A binder for this site had to solve two chemical problems at once: cover nonpolar side chains on a helix and nearby strands, and satisfy the amides and carboxylates around them. The target was a DUF1659 domain-containing protein from Limosilactobacillus, and the binder was an antibody Fv. All structures and binding effects here were computed, not measured.

Target sequence: MQMVRNFKSAKIQLTLTNSEHPKGVKHPFNNIIEDVTNEQVAQFSAAIEMLTAEKCLDTDIIVTSQVAMNN

Starting binder: VH: EVQLVESGGGLVQPGRSLRLSCTASGFTSPIIIVDWVRQAPGKGLEWVAEILTYKILIHTEYAESVKGRFTISRDDSKSIVYLQMNSLRTEDTALYYCTRAGALRTGGVYGLAFDVWGKGTTVTVSS VL: DIQMTQSPSSVSASVGDRVTITCRASQSISSYFNWYQQKPGKAPKLLIYKASTLQSGVPSRFSGSGSGTDFTLTISSLQPEDFASYFCQQYYDGISTFGGGTKVEME

In silico complex, binder last:
């Protein structure tokens, strides 16, 4: 009996701040590819800062996998 | 100039599928945000779905009323956004607008809003 | 999900009248809030973004106010071209909801 971990989804979550939200608000970006690199995430963060005129305090990569029994 | 042109609307029976296209041109930002908004005859505006793309990064969101039935996607090579509508219901009957969420700035104030709209394409779901 | 309750659903007014339209959000949305105008047979047009900032080309008789849950659009002196439907929108956290709309019609 063996356990198999199957990739289900990934998302990037940015914590963005401005004068209205000095402690930050979390913004999810769903449906990210499984093998996103740190460089790709950093470039995305910078692009979002430019788009929104907000500062990114934190970045999280959240991966969801399903564990199934394979006989 | 950003221009959006919808196509693919038509008359279909309940339970069937239809794919809408939005041809988008004139984007200069590396982040591209396109939404579908629908309006049933004589009714208000209802947001349907959003796609955000940045290089290989893609983000999608859906209204609860269409989750599991509708899929938004983008063909990078042709700058076309699609709305695949499956398991159509009579309440999906509407004029479907393609719209762009633009980053707007005036005197230091920043906002994101639907600042460019297509003319819409009509979907009629009727037996 | 965030509901937007827009009122009134319609208003009859004359040229020169002051018209006020309100929207209430079911939870705080800060100022992530926009107003749109729609004339019959046309696509919506952005009027105000970030609750109170006029989009380029929008006449100064339009103004928006509010933050959090309560928002107001005011037309200070109604003009003939302002007879239209108006919709509020919350655009908080990438998910959007519109109010039910307000039809402004000639008395």
């Amino acid at each position: 009996m063996q356990m198999v971990r199957n990739f289900k989804s990934a998302k990037i979550q940015l914590t963005l701040t401005n004068s209205e939200h000095p402690k930050g608000v979390k913004h999810p970006f769903n449906n990210i590819i499984e093998d996103v690199t740190n460089e790709q995430v950093a470039q995305f963060s910078a692009a979002i800062e430019m788009l929104t005129a907000e500062k990114c305090l934190d970045t999280d990569i959240i991966v969801t996998s399903q564990v199934a029994m394979n006989n | 100039e950003v221009q959006l042109v919808e196509s693919g609307g038509g008359l279909v029976q309940p339970g069937r599928s239809l794919r809408l296209s939005c041809t988008a041109s004139g984007f200069t930002s590396p982040i591209i945000i396109v939404d579908w908004v629908r309006q049933a005859p004589g009714k208000g505006l209802e947001w349907v779905a959003e796609i955000l793309t940045y290089k290989i990064l893609i983000h999608t969101e859906y209204a609860e009323s269409v989750k599991g039935r509708f899929t938004i996607s983008r063909d990078d090579s042709k700058s076309i956004v699609y709305l695949q509508m499956n398991s159509l219901r009579t309440e999906d009957t509407a004029l479907y607008y393609c719209t762009r969420a633009g980053a707007l700035r005036t005197g230091g104030v920043y906002g994101l809003a639907f600042d460019v709209w297509g003319k819409g394409t009509t979907v009629t779901v009727s037996s | 999900d965030i509901q937007m309750t827009q009122s009134p659903s319609s208003v009859s007014a004359s040229v020169g009248d002051r018209v006020t339209i309100t929207c209430r959000a079911s939870q705080s949305i800060s100022s992530y809030f926009n107003w749109y105008q729609q004339k019959p047979g046309k696509a919506p047009k952005l009027l105000i973004y970030k609750a109170s900032t006029l989009q380029s080309g929008v006449p100064s008789r339009f103004s928006g106010s509010g933050s959090g849950t309560d928002f107001t659009l005011t037309i200070s002196s109604l003009q003939p071209e302002d007879f239209a439907s108006y919709f509020c929108q919350q655009y908080y956290d990438g998910i959007s909801t519109f109010g039910g709309g307000t039809k402004v019609e000639m008395e």

Binder residues carry H: (heavy) or L: (light) and are numbered sequentially along each chain; unprefixed residues belong to the target. Each candidate was built on the best design so far, the baseline, and compared with it.

The L:S31Y variant's predicted affinity was maintained, so the baseline stood. In CDR-L1, L:Ser31 had hydrogen-bonded to Glu20. Tyrosine lay against that glutamate and bonded to Asn18, but Glu20 lost its hydrogen bond to L:Ser30 and salt bridge to L:Lys50, suggesting an even trade.

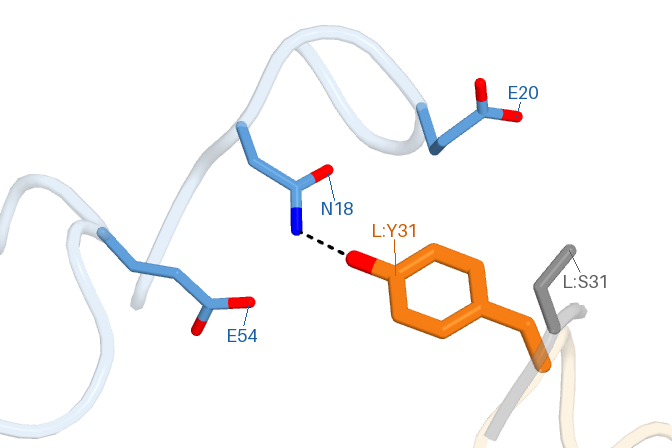
L:S31Y near Asn18, Glu20 and Glu54, with the old side chain gray, the new orange and target residues blue. The close-ups each come from a single predicted structure, whose polar contacts are dashed; the text follows the consensus of the predictions, so the two can differ.

The binder with H:Y54R/H59Y was a weaker predicted hit than the baseline. In CDR-H2, H:Tyr54 had covered Gln43, Phe44 and Ala47 and bonded to the Gln43 backbone, while H:His59 had engaged Phe29 and Asn30. Contacts with both helix and strand were at stake, but no reliable pose emerged to separate the effects.

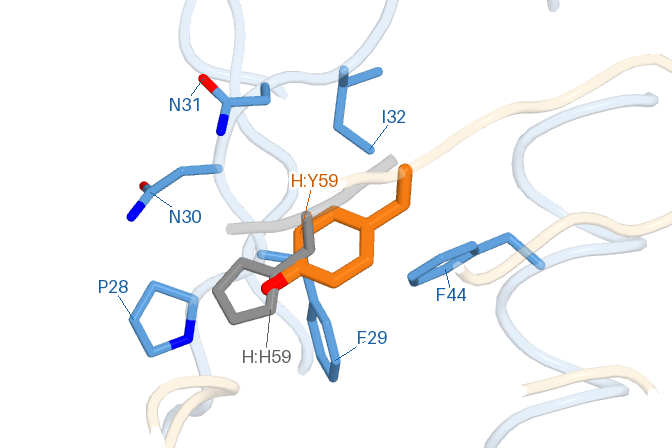
H:H59Y with Phe29, Asn30, Asn31 and Phe44.

In the model, H:I33V appeared neutral and was not kept. Either CDR-H1 side chain only grazed Leu51, so the missing methyl group probably mattered little. CDR-H3 lost contacts with Leu51 and Thr52, while L:Ser30 gained packing against His21.

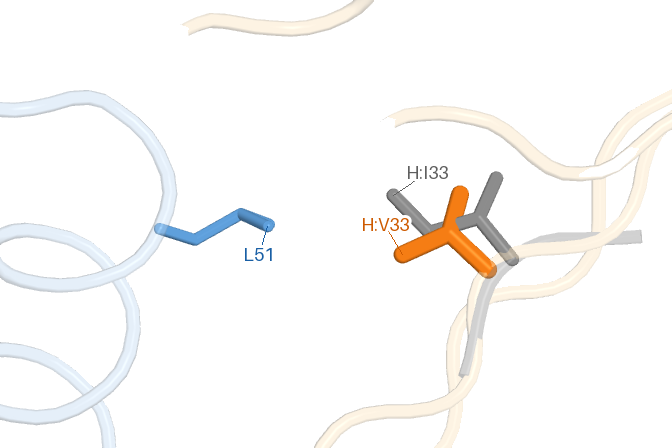
H:I33V beside Leu51.

H:Y54P/I56V/L57I/Y110R yielded a looser predicted binder, with no dependable pose. Besides H:Tyr54, it altered H:Ile56 against Gln40, H:Leu57 against Ile12 and Phe44, and H:Tyr110 against Leu51, Thr52 and Ala53. Proline may have distorted CDR-H2, but no single mutation could be blamed.

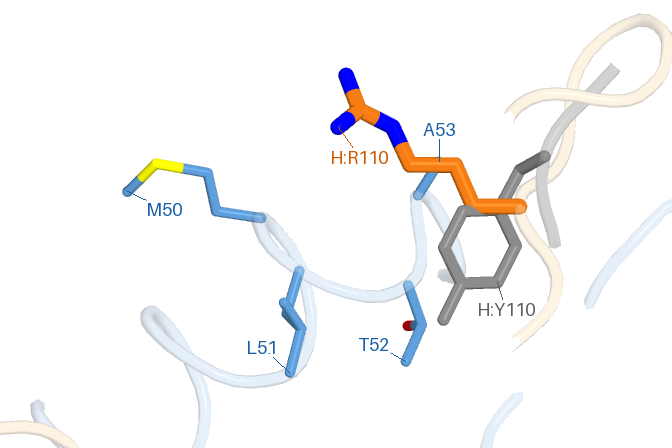
H:Y110R with Met50, Leu51, Thr52 and Ala53.

The computed affinity of H:L52R/Y110H with L:S30G/D93S fell sharply, and the pose was uncertain. H:Leu52 had nestled against Phe29 and Phe44, a plausibly costly place for a charge. The other mutations also replaced partners of Glu20, His21, Pro28 and the helix end, leaving the cause unresolved.

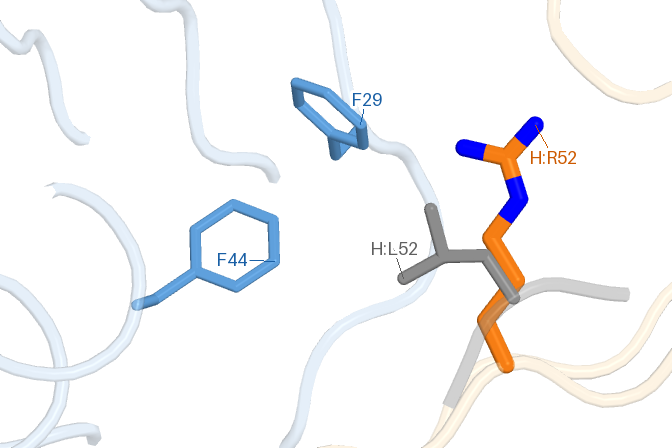
H:L52R beside Phe29 and Phe44.

The binder with H:Y54R alone was a far weaker predicted hit and could not be placed confidently. Tyrosine had offered a broad ring to Gln43, Phe44 and Ala47. Flexible, charged arginine presumably suited this largely nonpolar stretch of helix poorly.

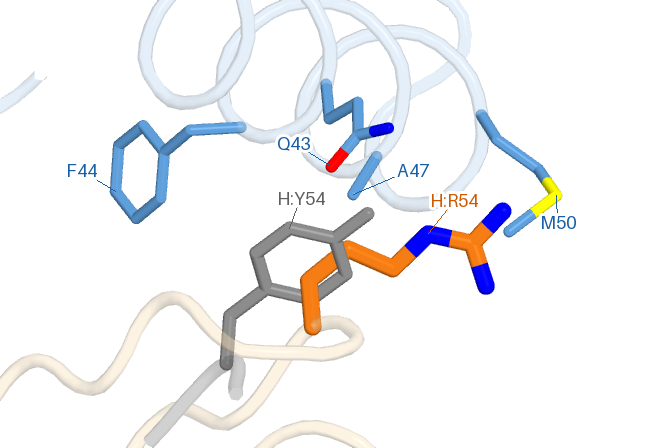
H:Y54R with Gln43, Phe44, Ala47 and Met50.

In the calculations, H:I56P appeared to compromise binding severely. Isoleucine had rested against Gln40; proline gave no trustworthy pose. Because proline restricts the backbone and lacks an amide hydrogen, the damage may have extended to the shape of CDR-H2.

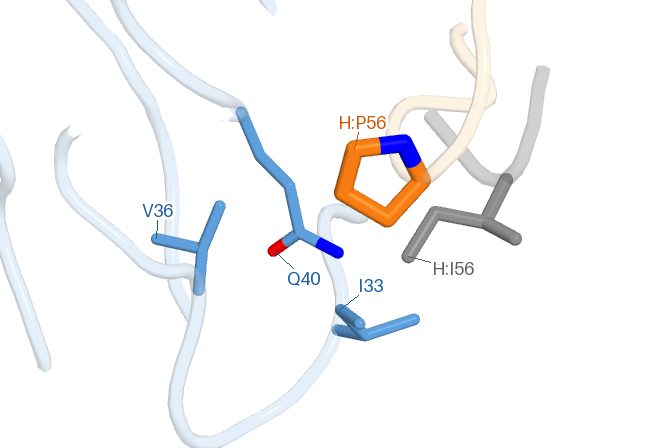
H:I56P with target Ile33, Val36 and Gln40.

H:I31M/L57I yielded a tighter predicted binder and became the baseline. In CDR-H1, H:Met31 kept isoleucine's contacts with Ala47, Ile48 and Leu51 and also reached Phe44, as a longer, unbranched chain might. H:Ile57 still met Ile12 and Phe44. H:Leu112 replaced H:Tyr110 against Leu51, while the L:Lys50 salt bridge disappeared. Fuller helix coverage was a plausible explanation, though neither mutation was tested alone.

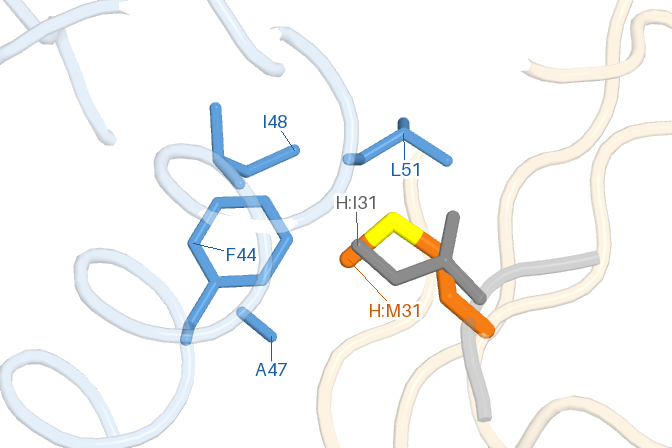
H:I31M with Phe44, Ala47, Ile48 and Leu51.

Predicted affinity decreased for H:Y54F with L:S31Q. Phenylalanine preserved the ring's helix contacts, whereas L:Gln31 leaned on Glu20 without serine's hydrogen bond. Either that lost bond or the missing tyrosine hydroxyl could have contributed.

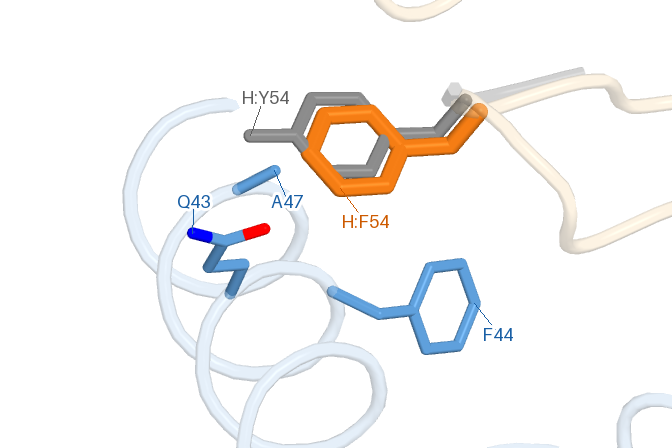
H:Y54F with Gln43, Phe44 and Ala47.

The binder with H:I58Q was a stronger predicted hit and was carried forward. Isoleucine had only brushed Asn30, Asn31 and Ile32, but H:Gln58 hydrogen-bonded through its backbone to Asn31. Nearby, H:Ile56 gained a main-chain bond to target Ile33 and packing against Val36, and H:Ile33 settled against Leu51. Some contacts vanished, including H:Leu52 with Phe44. Glutamine seemed to help indirectly, perhaps by letting CDR-H2 pair with the target backbone like an adjoining strand.

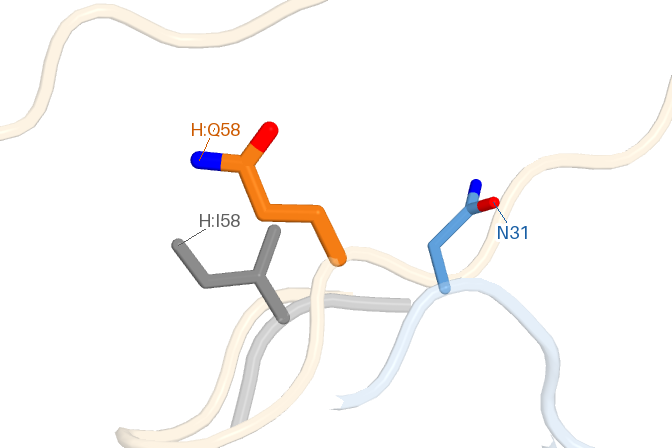
H:I58Q beside Asn31.

As modelled, H:M31Y/Q58S appeared to weaken binding greatly. H:Tyr31 held none of methionine's helix contacts, and H:Ser58 merely skimmed Asn31 and Ile32 without the backbone bonds. The ring may have been too bulky, or serine may have loosened the loop; the pair did not distinguish these.

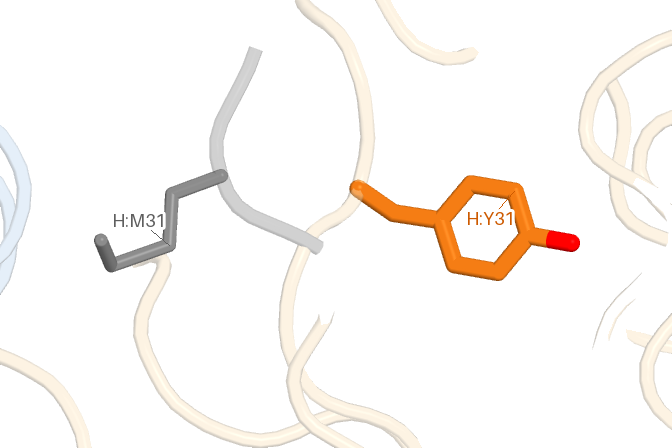
H:M31Y, with the old binder laid onto the new pose and no target residue close enough to draw.

H:M31L/R105Y yielded a much looser predicted binder. H:Met31 had covered the helix, and H:Arg105 in CDR-H3 had bonded to the Met50 backbone; neither replacement kept a stable target contact. Branched leucine may have lacked methionine's reach, although losing the arginine was another possible cause.

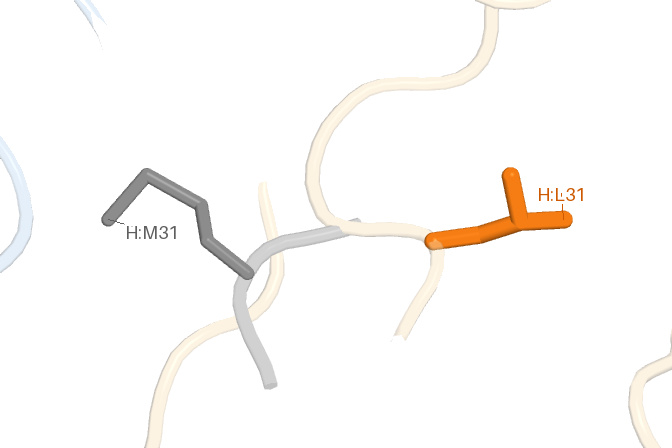
H:M31L, with the old binder overlaid on the new pose and no target residue within drawing range.

The H:I56R variant's expected affinity dropped steeply. Isoleucine had fitted against target Ile33, Val36 and Gln40, whereas arginine made only glancing contact and lost the main-chain bond. Neighboring H:Ile57 also left Phe29 and Asn30. New hydrogen bonds from H:Lys55 and H:Glu61 apparently could not replace this close fit.

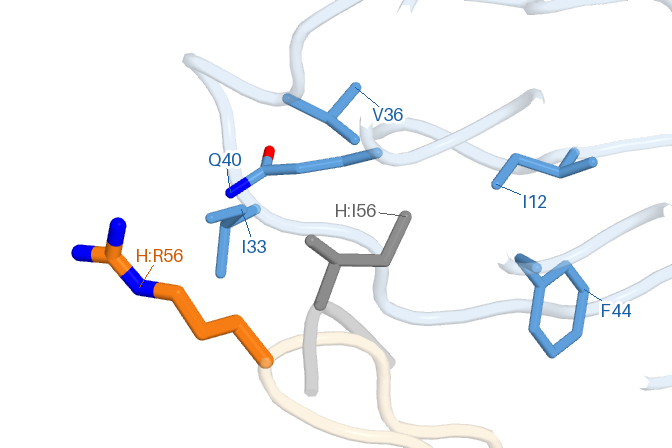
H:I56R with target Ile12, Ile33, Val36, Gln40 and Phe44.

The binder with H:V109S and L:Y32K was a comparable predicted hit, leaving the baseline unchanged. L:Lys32 exchanged tyrosine's hydrogen bonds to Asn18 and Glu54 for a Glu54 salt bridge, possibly of similar worth. H:Ser109 grazed Ala53, where valine had made no lasting contact, and H:Tyr110 shifted from Ala53 to Met50.

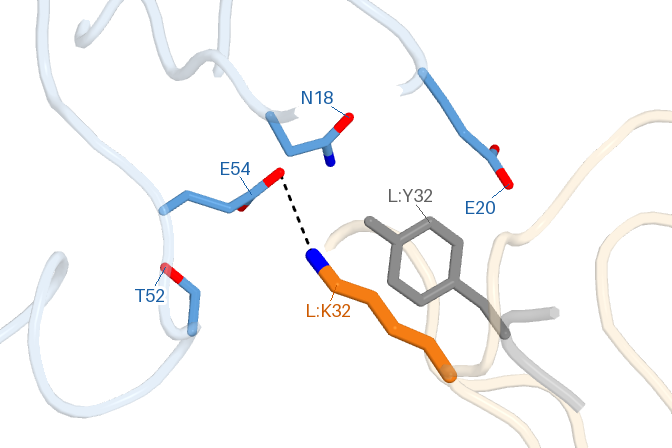
L:Y32K with Asn18, Glu20, Thr52 and Glu54.

By prediction, L:S30H appeared to impair binding badly. Serine's hydrogen bond to Glu20 gave way to histidine packing against His21. Across the interface, H:Met31 lost Phe44, Ala47 and Ile48, suggesting that the larger side chain had shifted the whole binder.

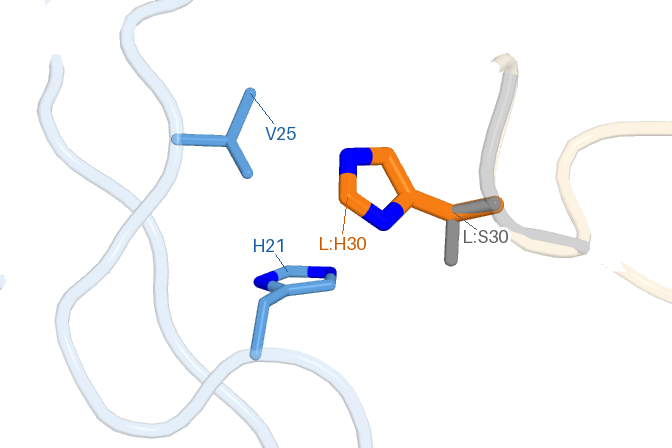
L:S30H near His21 and Val25, with the old binder laid onto the new pose.

H:I56M/Q58E yielded a far looser predicted binder with no credible pose. Both original residues had paired with the target backbone. Losing isoleucine's branching, which favors extended chains, or adding glutamate's charge might have upset that pairing.

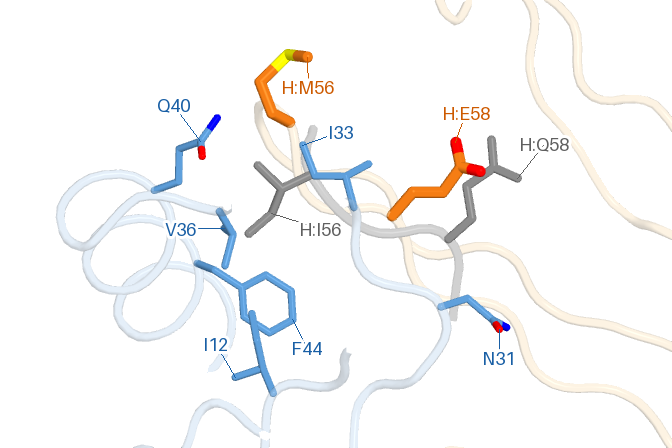
H:I56M/Q58E with target Asn31, Ile33, Val36 and Gln40.

Predicted affinity increased for H:V109S/Y110R with L:Y32K/D93T, which became the baseline. H:Arg110 kept tyrosine's Ala53 contact and added a bond to the Met50 backbone, near a helix end where exposed carbonyls typically welcome positive donors. L:Thr93 gave up aspartate's bond to His27, while adjacent L:Tyr92 gained Thr52 and Glu54. H:Ser109 made no persistent contact, and L:Lys32 scarcely reached Glu54. Since those two mutations had been neutral together, H:Y110R, L:D93T or both probably made the difference in this setting. H:Y110R had also appeared in an earlier losing candidate, so it was no guarantee of improvement.

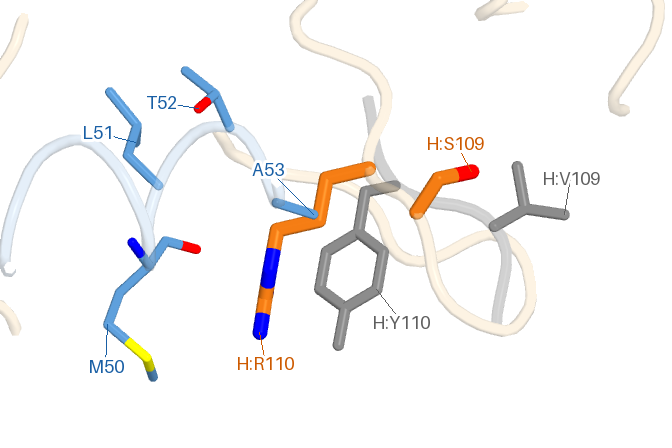
H:V109S/Y110R with Met50, Leu51, Thr52 and Ala53.

That candidate was the best overall, carrying H:I31M/L57I/I58Q/V109S/Y110R and L:Y32K/D93T. It was predicted to bind far better than the start, with a confidently modelled interface.

Final binder: VH: EVQLVESGGGLVQPGRSLRLSCTASGFTSPMIIVDWVRQAPGKGLEWVAEILTYKIIQHTEYAESVKGRFTISRDDSKSIVYLQMNSLRTEDTALYYCTRAGALRTGGSRGLAFDVWGKGTTVTVSS VL: DIQMTQSPSSVSASVGDRVTITCRASQSISSKFNWYQQKPGKAPKLLIYKASTLQSGVPSRFSGSGSGTDFTLTISSLQPEDFASYFCQQYYTGISTFGGGTKVEME

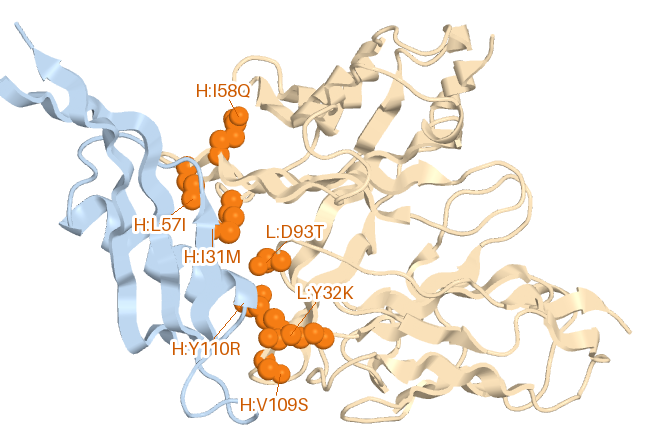
The final complex, with the target pale blue, the binder pale orange and side chains changed from the start as orange spheres.

The predictions favored nonpolar coverage of the helix from Phe44 to Leu51: flexible H:Met31, aromatic H:Tyr54 and aliphatic H:Ile57, supported by H:Ile33, H:Ala103 and H:Leu112. They also favored backbone pairing with target Asn31 and Ile33, through neutral H:Gln58 and branched H:Ile56, with H:His59 and H:Thr60 bonding alongside. At the edges, the preferred design offered small, polar L:Ser30 to Glu20, the long donor H:Arg110 to the Met50 backbone, and L:Tyr92 to Thr52 and Glu54. The clearest changes to avoid were arginine in place of H:Tyr54, arginine or proline in place of H:Ile56, and histidine in place of L:Ser30. Replacing H:Met31 or H:Gln58 also looked risky, though that evidence came only from combined mutations.